Client: The target is a transporter from Pseudomonadota, possibly just one domain of it: MRTRSVLPVLAVLAGAPASAQDTQDLAKQLANPVASLISVPFQLNHDSGYGPDDGNRTVLNFQPVIPIPLGDNWTVISRTIMPLIRQKDIAGRSGSQSGLGDMSQTFFFSPTAPGPGGIIWGVGQMFQLPTASDDLLGSGKWAIGPTAVVLKQTGGWSFGALANHLWSVAGDDDRPDTSATFLQPFVNYTTTSTWSFTVNSESSYDWKAEEWLVPINFAVAKVTHLGKQPVSFQVAARYWADAPENGPEGWGLRAGMTLLFPE

The starting design is an 83-residue minibinder: DEYPEEIIFILNGKEYTAKKDDKGYYTLEADKHEVKKMFFHPAQPGQPGAYPLAVKDKETGEETLEYAFTKKKLKEILEELTK

Predicted complex (target, then binder):
Amino acid sequence: MRTRSVLPVLAVLAGAPASAQDTQDLAKQLANPVASLISVPFQLNHDSGYGPDDGNRTVLNFQPVIPIPLGDNWTVISRTIMPLIRQKDIAGRSGSQSGLGDMSQTFFFSPTAPGPGGIIWGVGQMFQLPTASDDLLGSGKWAIGPTAVVLKQTGGWSFGALANHLWSVAGDDDRPDTSATFLQPFVNYTTTSTWSFTVNSESSYDWKAEEWLVPINFAVAKVTHLGKQPVSFQVAARYWADAPENGPEGWGLRAGMTLLFPE
Amino acid sequence: DEYPEEIIFILNGKEYTAKKDDKGYYTLEADKHEVKKMFFHPAQPGQPGAYPLAVKDKETGEETLEYAFTKKKLKEILEELTK
């Protein structure tokens, strides 16, 4: 028997922040992937519709972002993603797997101050490590490649794109090599009351399998406080605009909480 | 290129037909083994596709679940099963 759960979209208390100006600044910084802001996202994604047994996959991403000053004019932004996965029947009647996926580590090099016209950019290196605890949860490969981001922030708007590419360089010879391009265009509007509305894609093209994955996310978030701790809460609907046959389909869900550590 | 109703494998110089059932699984029958619920798992970011298959030994009745992560490995498994 299959249960379709429609979780409440938002149960977040819309509290008054200690300072609306300070939380508005935090909300704008969250829209910048290379901001000089320590943040610790916990992001939960649930997707379904996999294959003939209507499989599902739930991923909790632990994603600390740590800016590191490099002299007066440059910042190195360390972005880590550690996925914890539970999936069921995503490859027909393949059963359940739970555990770690492949960790990634990204370093962006970005000018500390925005350029003319509010242009912000970063370039750097991404590493993927074969940390998965089950062969069905990861690639078995070490991968490396370039990453770049460019965006503009003006008024309440933030818009831009992030791209990277990964090639495998080591790992299990009995596993396919990695050659994958990631594209993340985004547009975000942040209100003076610290609500944020985002539309983005987290698109991937696998050059070996010749397959697209094109999820489109429609998100709403709010920066608030739990006591003295600034936090952001997010919910999103995820639409699979393209995926392989037997991949995810239809609508998925995202829920997230990000701990913010302002200076 | 969707998954076809039939896939023809050339295994050890002999032709085998794997037919797709109503749920999207393929089956292939050989002398000593029945390959059941062979499936083509799509690639995902950081997780290339896989070919899980259930194998039944006709003499012992035992069923095992096997995985291939490449088409080359899938063919090697199928050739061993169809000897």
């Amino acid at each position: 028997m299959r249960t379709r759960s429609v979780l409440p979209v938002l149960a977040v208390l819309a509290g008054a922040p200690a300072s609306a100006q300070d939380t508005q600044d935090l909300a704008k910084q969250l829209a910048n992937p290379v901001a000089s802001l320590i943040s610790v996202p916990f992001q939960l994604n649930h997707d379904s519709g996999y294959g003939p047994d209507d499989g599902n996959r739930t991923v909790l991403n632990f994603q600390p972002v740590i800016p590191i000053p490099l002299g007066d004019n440059w910042t190195v932004i360390s972005r880590t993603i550690m996925p914890l996965i539970r999936q069921k029947d995503i490859a027909g009647r393949s059963g359940s797997q739970s555990g770690l996926g492949d960790m990634s580590q990204t370093f962006f090099f970005s000018p500390t101050a925005p350029g003319p016209g509010g242009i912000i950019w970063g370039v750097g290196q991404m590493f993927q490590l074969p940390t998965a605890s089950d062969d069905l949860l990861g690639s078995g490969k070490w991968a490396i490649g370039p990453t770049a981001v460019v965006l503009k922030q003006t008024g309440g708007w933030s818009f831009g794109a992030l791209a990277n590419h990964l090639w495998s360089v080591a790992g299990d010879d009995d596993r396919p090599d990695t050659s994958a391009t990631f594209l993340q265009p985004f547009v975000n509007y942040t209100t003076t009351s610290t609500w944020s509305f985002t539309v983005n894609s987290e698109s991937s093209y696998d050059w070996k399998a010749e397959e697209w994955l094109v999820p489109i996310n429609f998100a709403v978030a709010k920066v608030t406080h739990l006591g003295k701790q600034p936090v952001s809460f997010q919910v999103a609907a995820r639409y699979w605009a393209d995926a392989p046959e037997n991949g995810p389909e239809g609508w998925g869900l995202r829920a997230g909480m990000t701990l913010l550590f302002p200076e | 290129d969707e998954y076809p109703e039939e896939i023809i494998f050339i295994l050890n110089g002999k032709e085998y037909t794997a037919k797709k059932d109503d749920k999207g699984y393929y089956t292939l029958e050989a002398d000593k083994h029945e390959v059941k619920k062979m499936f083509f798992h799509p690639a995902q970011p950081g997780q290339p596709g896989a070919y899980p298959l259930a194998v039944k030994d006709k003499e012992t009745g035992e069923e095992t679940l096997e995985y291939a992560f490449t088409k080359k490995k899938l063919k090697e498994i199928l050739e061993e099963l169809t000897k």

How does it sit?

Consultant: All structures and binding outcomes here are computed, not measured. Binder Tyr25, Phe39 and His41 cover the target loops around Pro52 and Ala91, while binder Lys23 forms a salt bridge with target Asp53. Binder Pro45 rests on target Ser204 and Leu213, and binder Tyr67 and Phe69 meet target Leu136.

Client: What do the binder mutations P42A and Q44N do?

Consultant: Pro42 lies against target Pro244, Asn246 and Gly247, and Gln44 grazes target Tyr50, Arg57 and Leu213. The variant ranks about level with the start, which stays the running best. Both replacements make only glancing contacts, so the proline's packing seems dispensable in this pose.

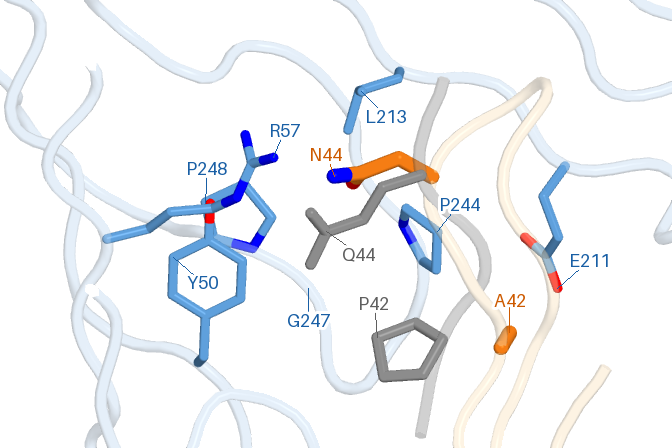
Q44N and P42A near target Arg57 and Pro244, with old side chains gray, new ones orange and target residues blue. Throughout, dashed lines are the polar contacts of just the one model drawn; only those that persist from model to model count as bonds in the text.

Client: And A50L, P52A and Y67F?

Consultant: Ala50 brushes target Leu136, Tyr67 packs against it, and binder Pro52 sits on target Ala91. This variant ranks better and becomes the running best. Leu50 takes over the packing on Ala91, Phe67 contacts target Ser94 and Leu136, and binder Phe40 gains a backbone hydrogen bond to target Asn246. Better nonpolar packing may explain it, though no mutation is isolated.

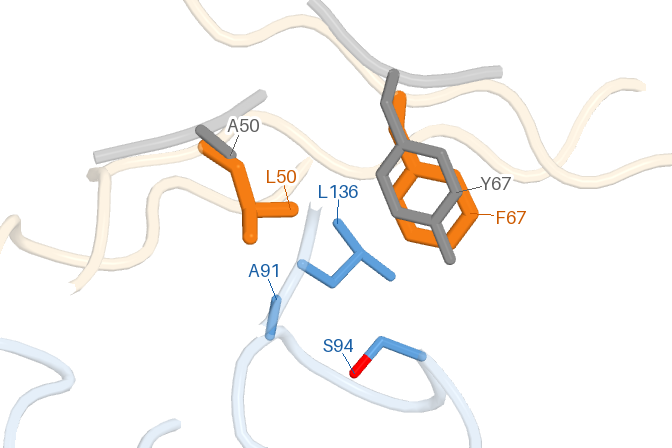
Y67F and A50L with target Ala91, Ser94 and Leu136.

Client: What about F39D, H41F and A52E?

Consultant: Phe39 nestles among target Gly51, Pro52, Ala91, Gly92 and Asn246. His41 hydrogen-bonds to target Ile90's backbone, and Ala52 skims target Ala91. Predicted affinity falls. No reliable pose emerges, but carboxylates plausibly suit this uncharged patch poorly.

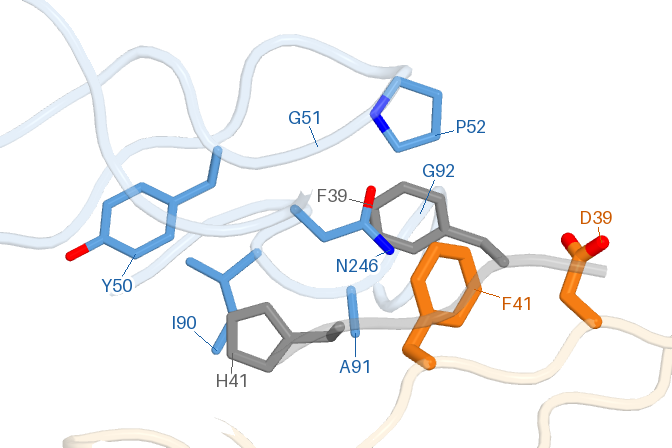
H41F and F39D with target Tyr50, Pro52, Ile90 and Ala91.

Client: How do K23V, G46I and T70A fare?

Consultant: Lys23 pairs with target Asp53, Gly46 lightly touches target Asp102, Gln128 and residues 137 to 139, and Thr70 rests on target Pro176. The variant ranks far worse and cannot be placed confidently. Isoleucine may crowd a spot that fits glycine, though the other mutations could contribute.

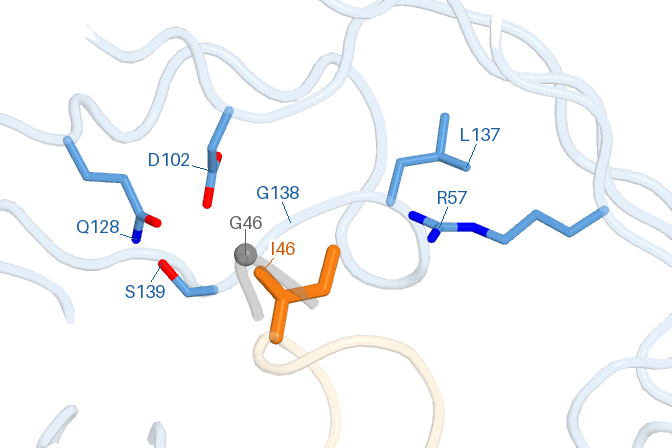
G46I with target Asp102, Gln128 and Leu137.

Client: And F39V, F67E and T70N?

Consultant: Phe39 spans target Pro52 and Ala91, Phe67 covers target Ser94 and Leu136, and Thr70 meets target Pro176. The calculation strongly disfavors this combination. With no trustworthy pose, I can only infer that losing two aromatic rings strips away useful packing.

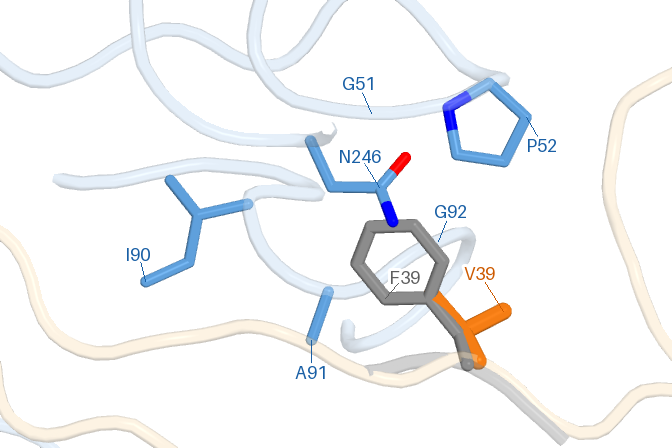
F39V laid onto the earlier pose, near target Pro52, Ala91 and Asn246.

Client: What happens with Y25N, P48N and T70I?

Consultant: Tyr25 contacts target Pro52 and Gly92 and hydrogen-bonds to target Asp53. Pro48 and Thr70 lean on target Gly138 and Pro176, respectively. Predicted affinity decreases sharply, and the binder's placement is uncertain. Losing tyrosine's ring and proline's rigidity might both matter.

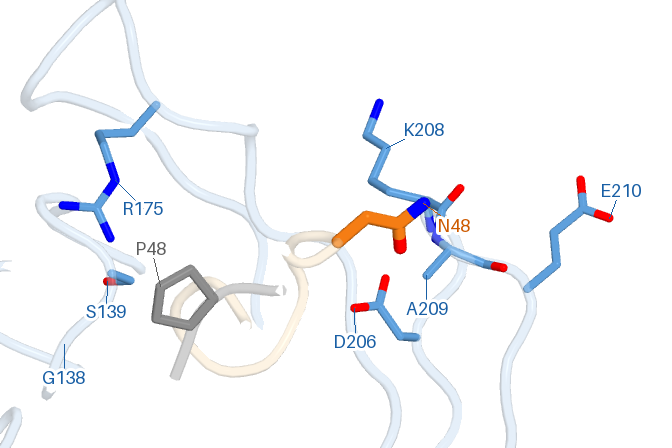
P48N laid onto the earlier pose, near target Gly138, Ser139 and Arg175.

Client: What about D1E and Q47F?

Consultant: Asp1 grazes target Glu211, while Gln47 hydrogen-bonds to target Arg57 and the Leu136 backbone. This variant is predicted to bind more weakly. Phe47 lies on target Ile90, Glu1 approaches target Glu210, and binder Lys23 loses its salt bridge. Charge repulsion and lost polar contacts may share the blame.

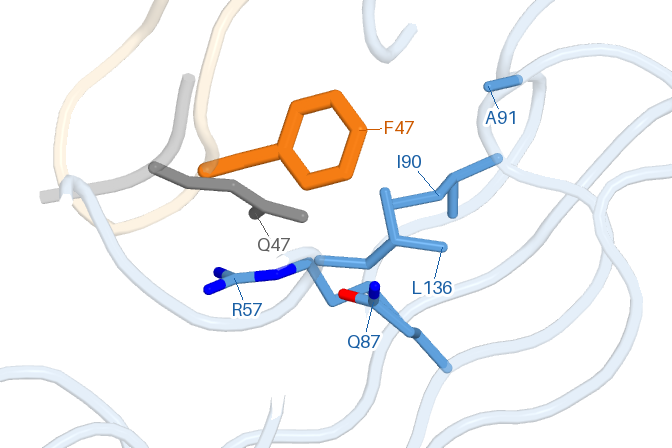
Q47F with target Arg57, Ile90 and Leu136.

Client: And Y3M, Y25L and L65I?

Consultant: Tyr3 packs against target Glu245 and hydrogen-bonds to target Asn246, Tyr25 bonds to target Asp53, and Leu65 brushes target Arg93. The result ranks worse. Met3 only skims Glu245, Leu25 keeps just target Pro52, and Ile65 still brushes Arg93. Both tyrosine hydrogen bonds and binder Lys23's salt bridge disappear, which could account for the decline.

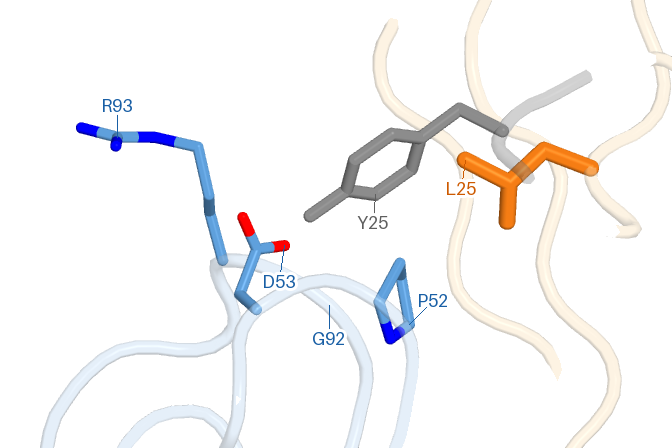
Y25L with target Pro52, Asp53, Gly92 and Arg93.

Client: What of Y3L with Y25T?

Consultant: These tyrosines hold target Asn246 and Asp53, respectively. Predicted affinity decreases. The binder adopts a different pose, with Leu3 just reaching target Lys208 and Glu210, and Thr25 making no lasting contact. The tyrosines may help set the orientation.

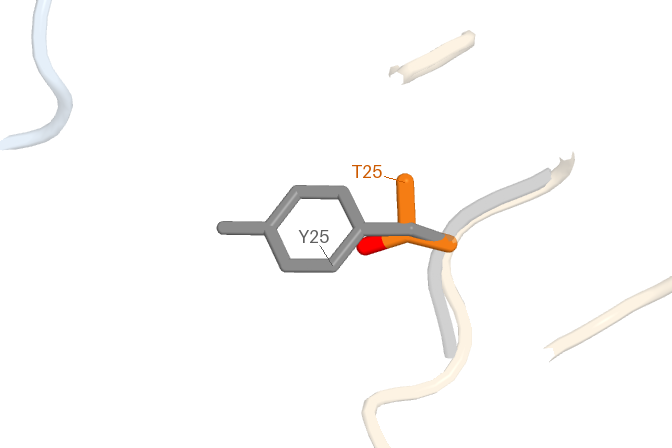
Y25T, with the old binder laid onto the new pose and no target residue close enough to draw.

Client: How about T17R and A54I?

Consultant: Neither Thr17 nor Ala54 steadily touches the target. The ranking is essentially unchanged, so neither mutation is kept. The replacements also stay off the interface. Binder Lys23 loses its salt bridge, suggesting that this pairing is not essential.

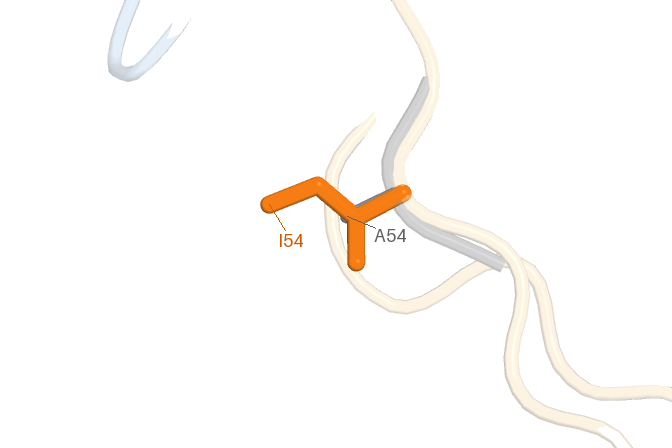
A54I, with no target residue close enough to draw.

Client: And T17R with K72E?

Consultant: Lys72, in a helix, lacks stable target contact, as does Thr17 on its strand. Predicted affinity holds steady, and the running best stands. Neither new residue engages the target, probably explaining why even a charge reversal is tolerated.

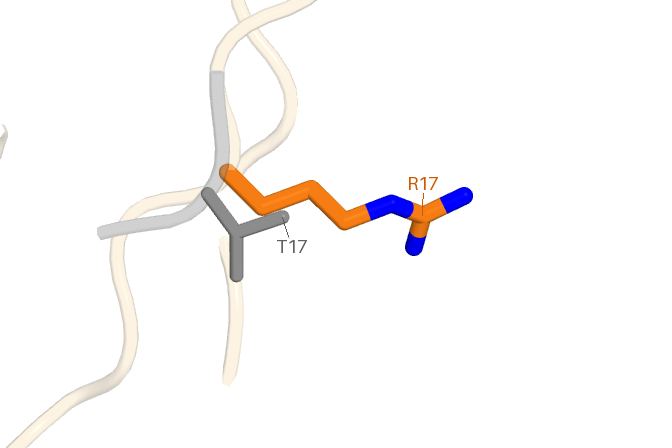
T17R, with no target residue within drawing range.

Client: What do K23D, F39Y and H41L do?

Consultant: Lys23 pairs with target Asp53, Phe39 spans target Pro52 and Ala91, and His41 contacts target Tyr50, Ile90 and Ala91. The variant is disfavored by the calculation. In a shifted pose, Asp23 disengages and Leu41 moves to target Asn246. Tyr39 hydrogen-bonds to target Gly92's backbone, apparently too little to repay the lost packing.

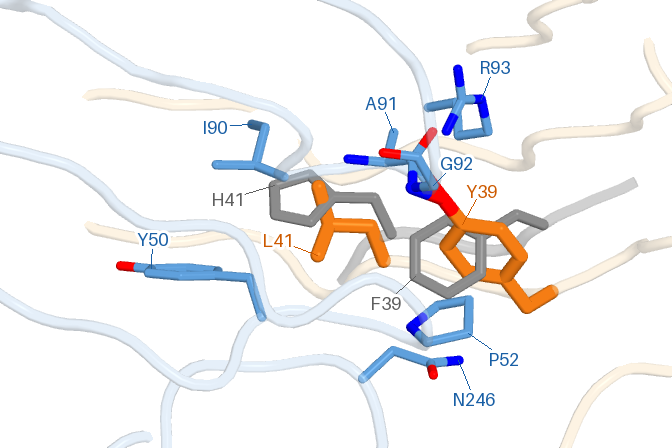
F39Y and H41L with target Pro52, Ile90, Gly92 and Asn246.

Client: And T17R with K37Y?

Consultant: Thr17 is off the interface, while Lys37 sits near target Arg93, another positive charge. Predicted affinity rises greatly, making this the running best. Neither new residue steadily touches the target, but the pose shifts. Binder Tyr3 hydrogen-bonds to target Glu211, binder Met38 meets target Pro52, and binder Lys23 and Tyr25 release target Asp53. Relieved repulsion may permit this rearrangement. T17R changes little in its other pairings, which fits that idea, although neither mutation appears alone.

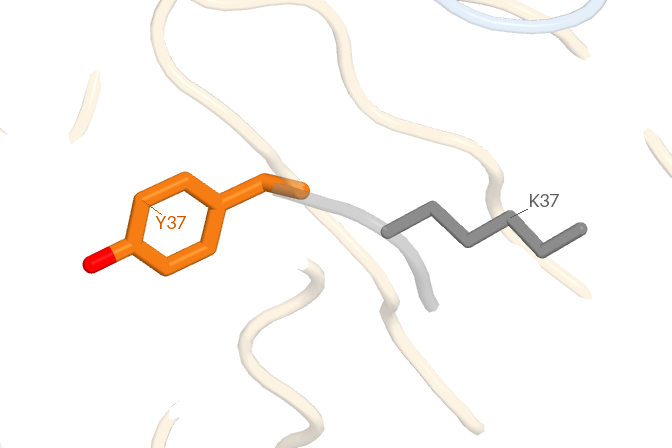
K37Y, with the old binder laid onto the new pose and no target residue near enough to show.

Client: What about A43L and F67D?

Consultant: In this pose Ala43 tucks against target Trp240 and Pro248, and Phe67 covers target Ser94 and Leu136. The variant ranks worse. The binder shifts, Leu43 lands on target Ala91, Asp67 scarcely reaches Leu136, and binder Tyr3 loses target Glu211. Leucine may be too large for alanine's niche, and aspartate is probably a poor partner for Leu136.

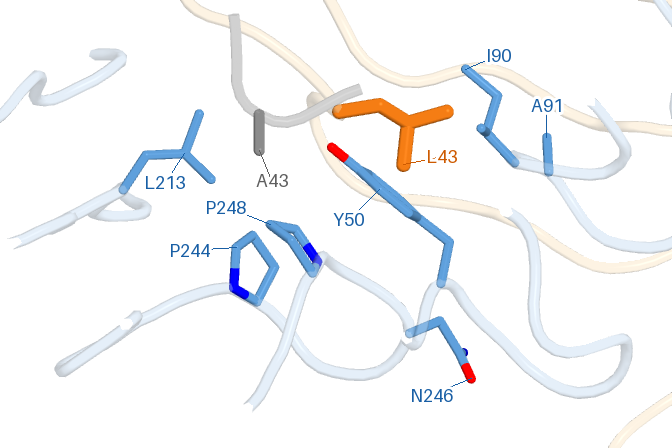
A43L with target Ala91, Pro244 and Pro248.

Client: How do Q47F, A54I and K56R compare?

Consultant: Gln47 now hydrogen-bonds to target Asp102 and the Ser139 backbone, while Ala54 and Lys56 have no steady target partners. The variant roughly ties with the running best and is not kept. Phe47 lies against target Leu136 and Gly138, and the other two remain unengaged. Nonpolar packing may offset the lost hydrogen bonds here.

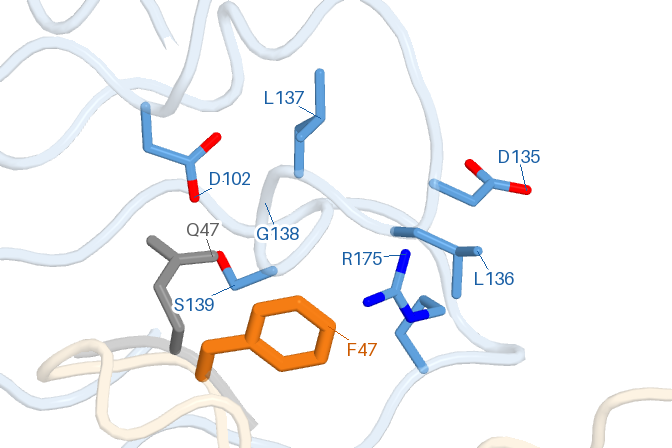
Q47F with target Asp102, Leu136 and Gly138.

Client: And just Q47F and A54I?

Consultant: Again Gln47 starts bonded to target Asp102 and Ser139, with Ala54 clear of the target. Predicted affinity is about the same, leaving the running best in place. Phe47 repeats its packing and Ile54 grazes target Arg93, so K56R appears to make little difference.

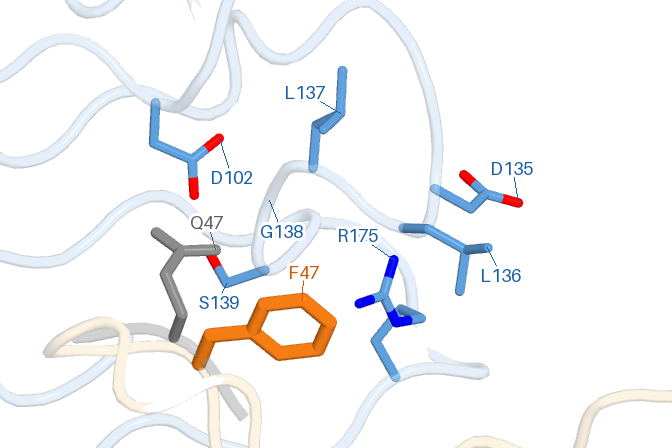
Q47F beside target Leu136, Gly138 and Ser139.

Client: What about Y37K, F39I and P42A?

Consultant: Tyr37 has no stable target contact. Phe39 rests on target Ala209 and makes a backbone hydrogen bond to target Asn246, while Pro42 makes one to target Tyr50. The variant is predicted to bind far more weakly. The pose shifts: Ile39 keeps only Ala209, Ala42 moves to target Thr178 and Asp206, and binder Tyr3 and Met38 lose target Glu211 and Pro52. Lys37 shows no steady contact, so direct repulsion does not explain this result, and the three effects cannot be separated.

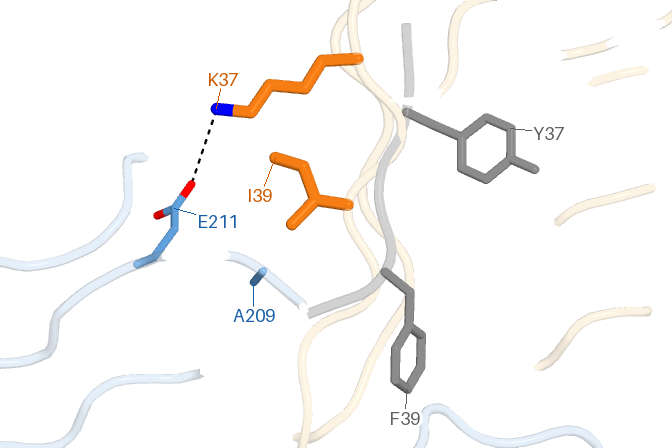
F39I and Y37K near target Ala209 and Glu211, with the old binder laid onto the new pose.

Client: Which design is best overall?

Consultant: The one carrying T17R, K37Y, A50L, P52A and Y67F, which ranks far better than the start and has a confidently predicted interface: DEYPEEIIFILNGKEYRAKKDDKGYYTLEADKHEVKYMFFHPAQPGQPGLYALAVKDKETGEETLEFAFTKKKLKEILEELTK

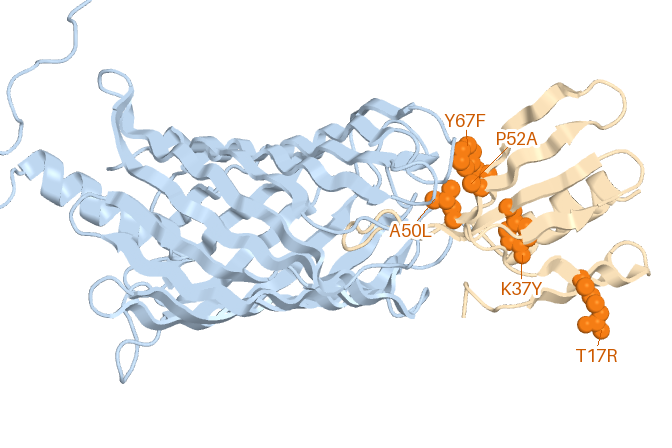
The final complex, with the target pale blue, the binder pale orange and side chains that differ from the start as orange spheres.

Client: So what does this target want from a binder?

Consultant: The predictions favor an interface centered on binder residues 38 to 48. Nonpolar Met38 and Phe40 cover target Pro52, Ile90 and Ala91, and Pro45 meets target Phe182. Polar His41 and Gln44 hydrogen-bond to target Asp206 and Arg57. Positions 43 and 46 seem best kept small, while 47 accepts glutamine or phenylalanine in the final pose. Around this stretch, the predictions favor aromatic rings: Tyr3 at target Glu211, Tyr25 at target Pro52, and Phe67 and Phe69 at target Leu136.

They also favor keeping binder Phe39, and avoiding lysine at 37 and acidic residues at 39 or 67. Because the mutations come in groups, each of these preferences remains an inference.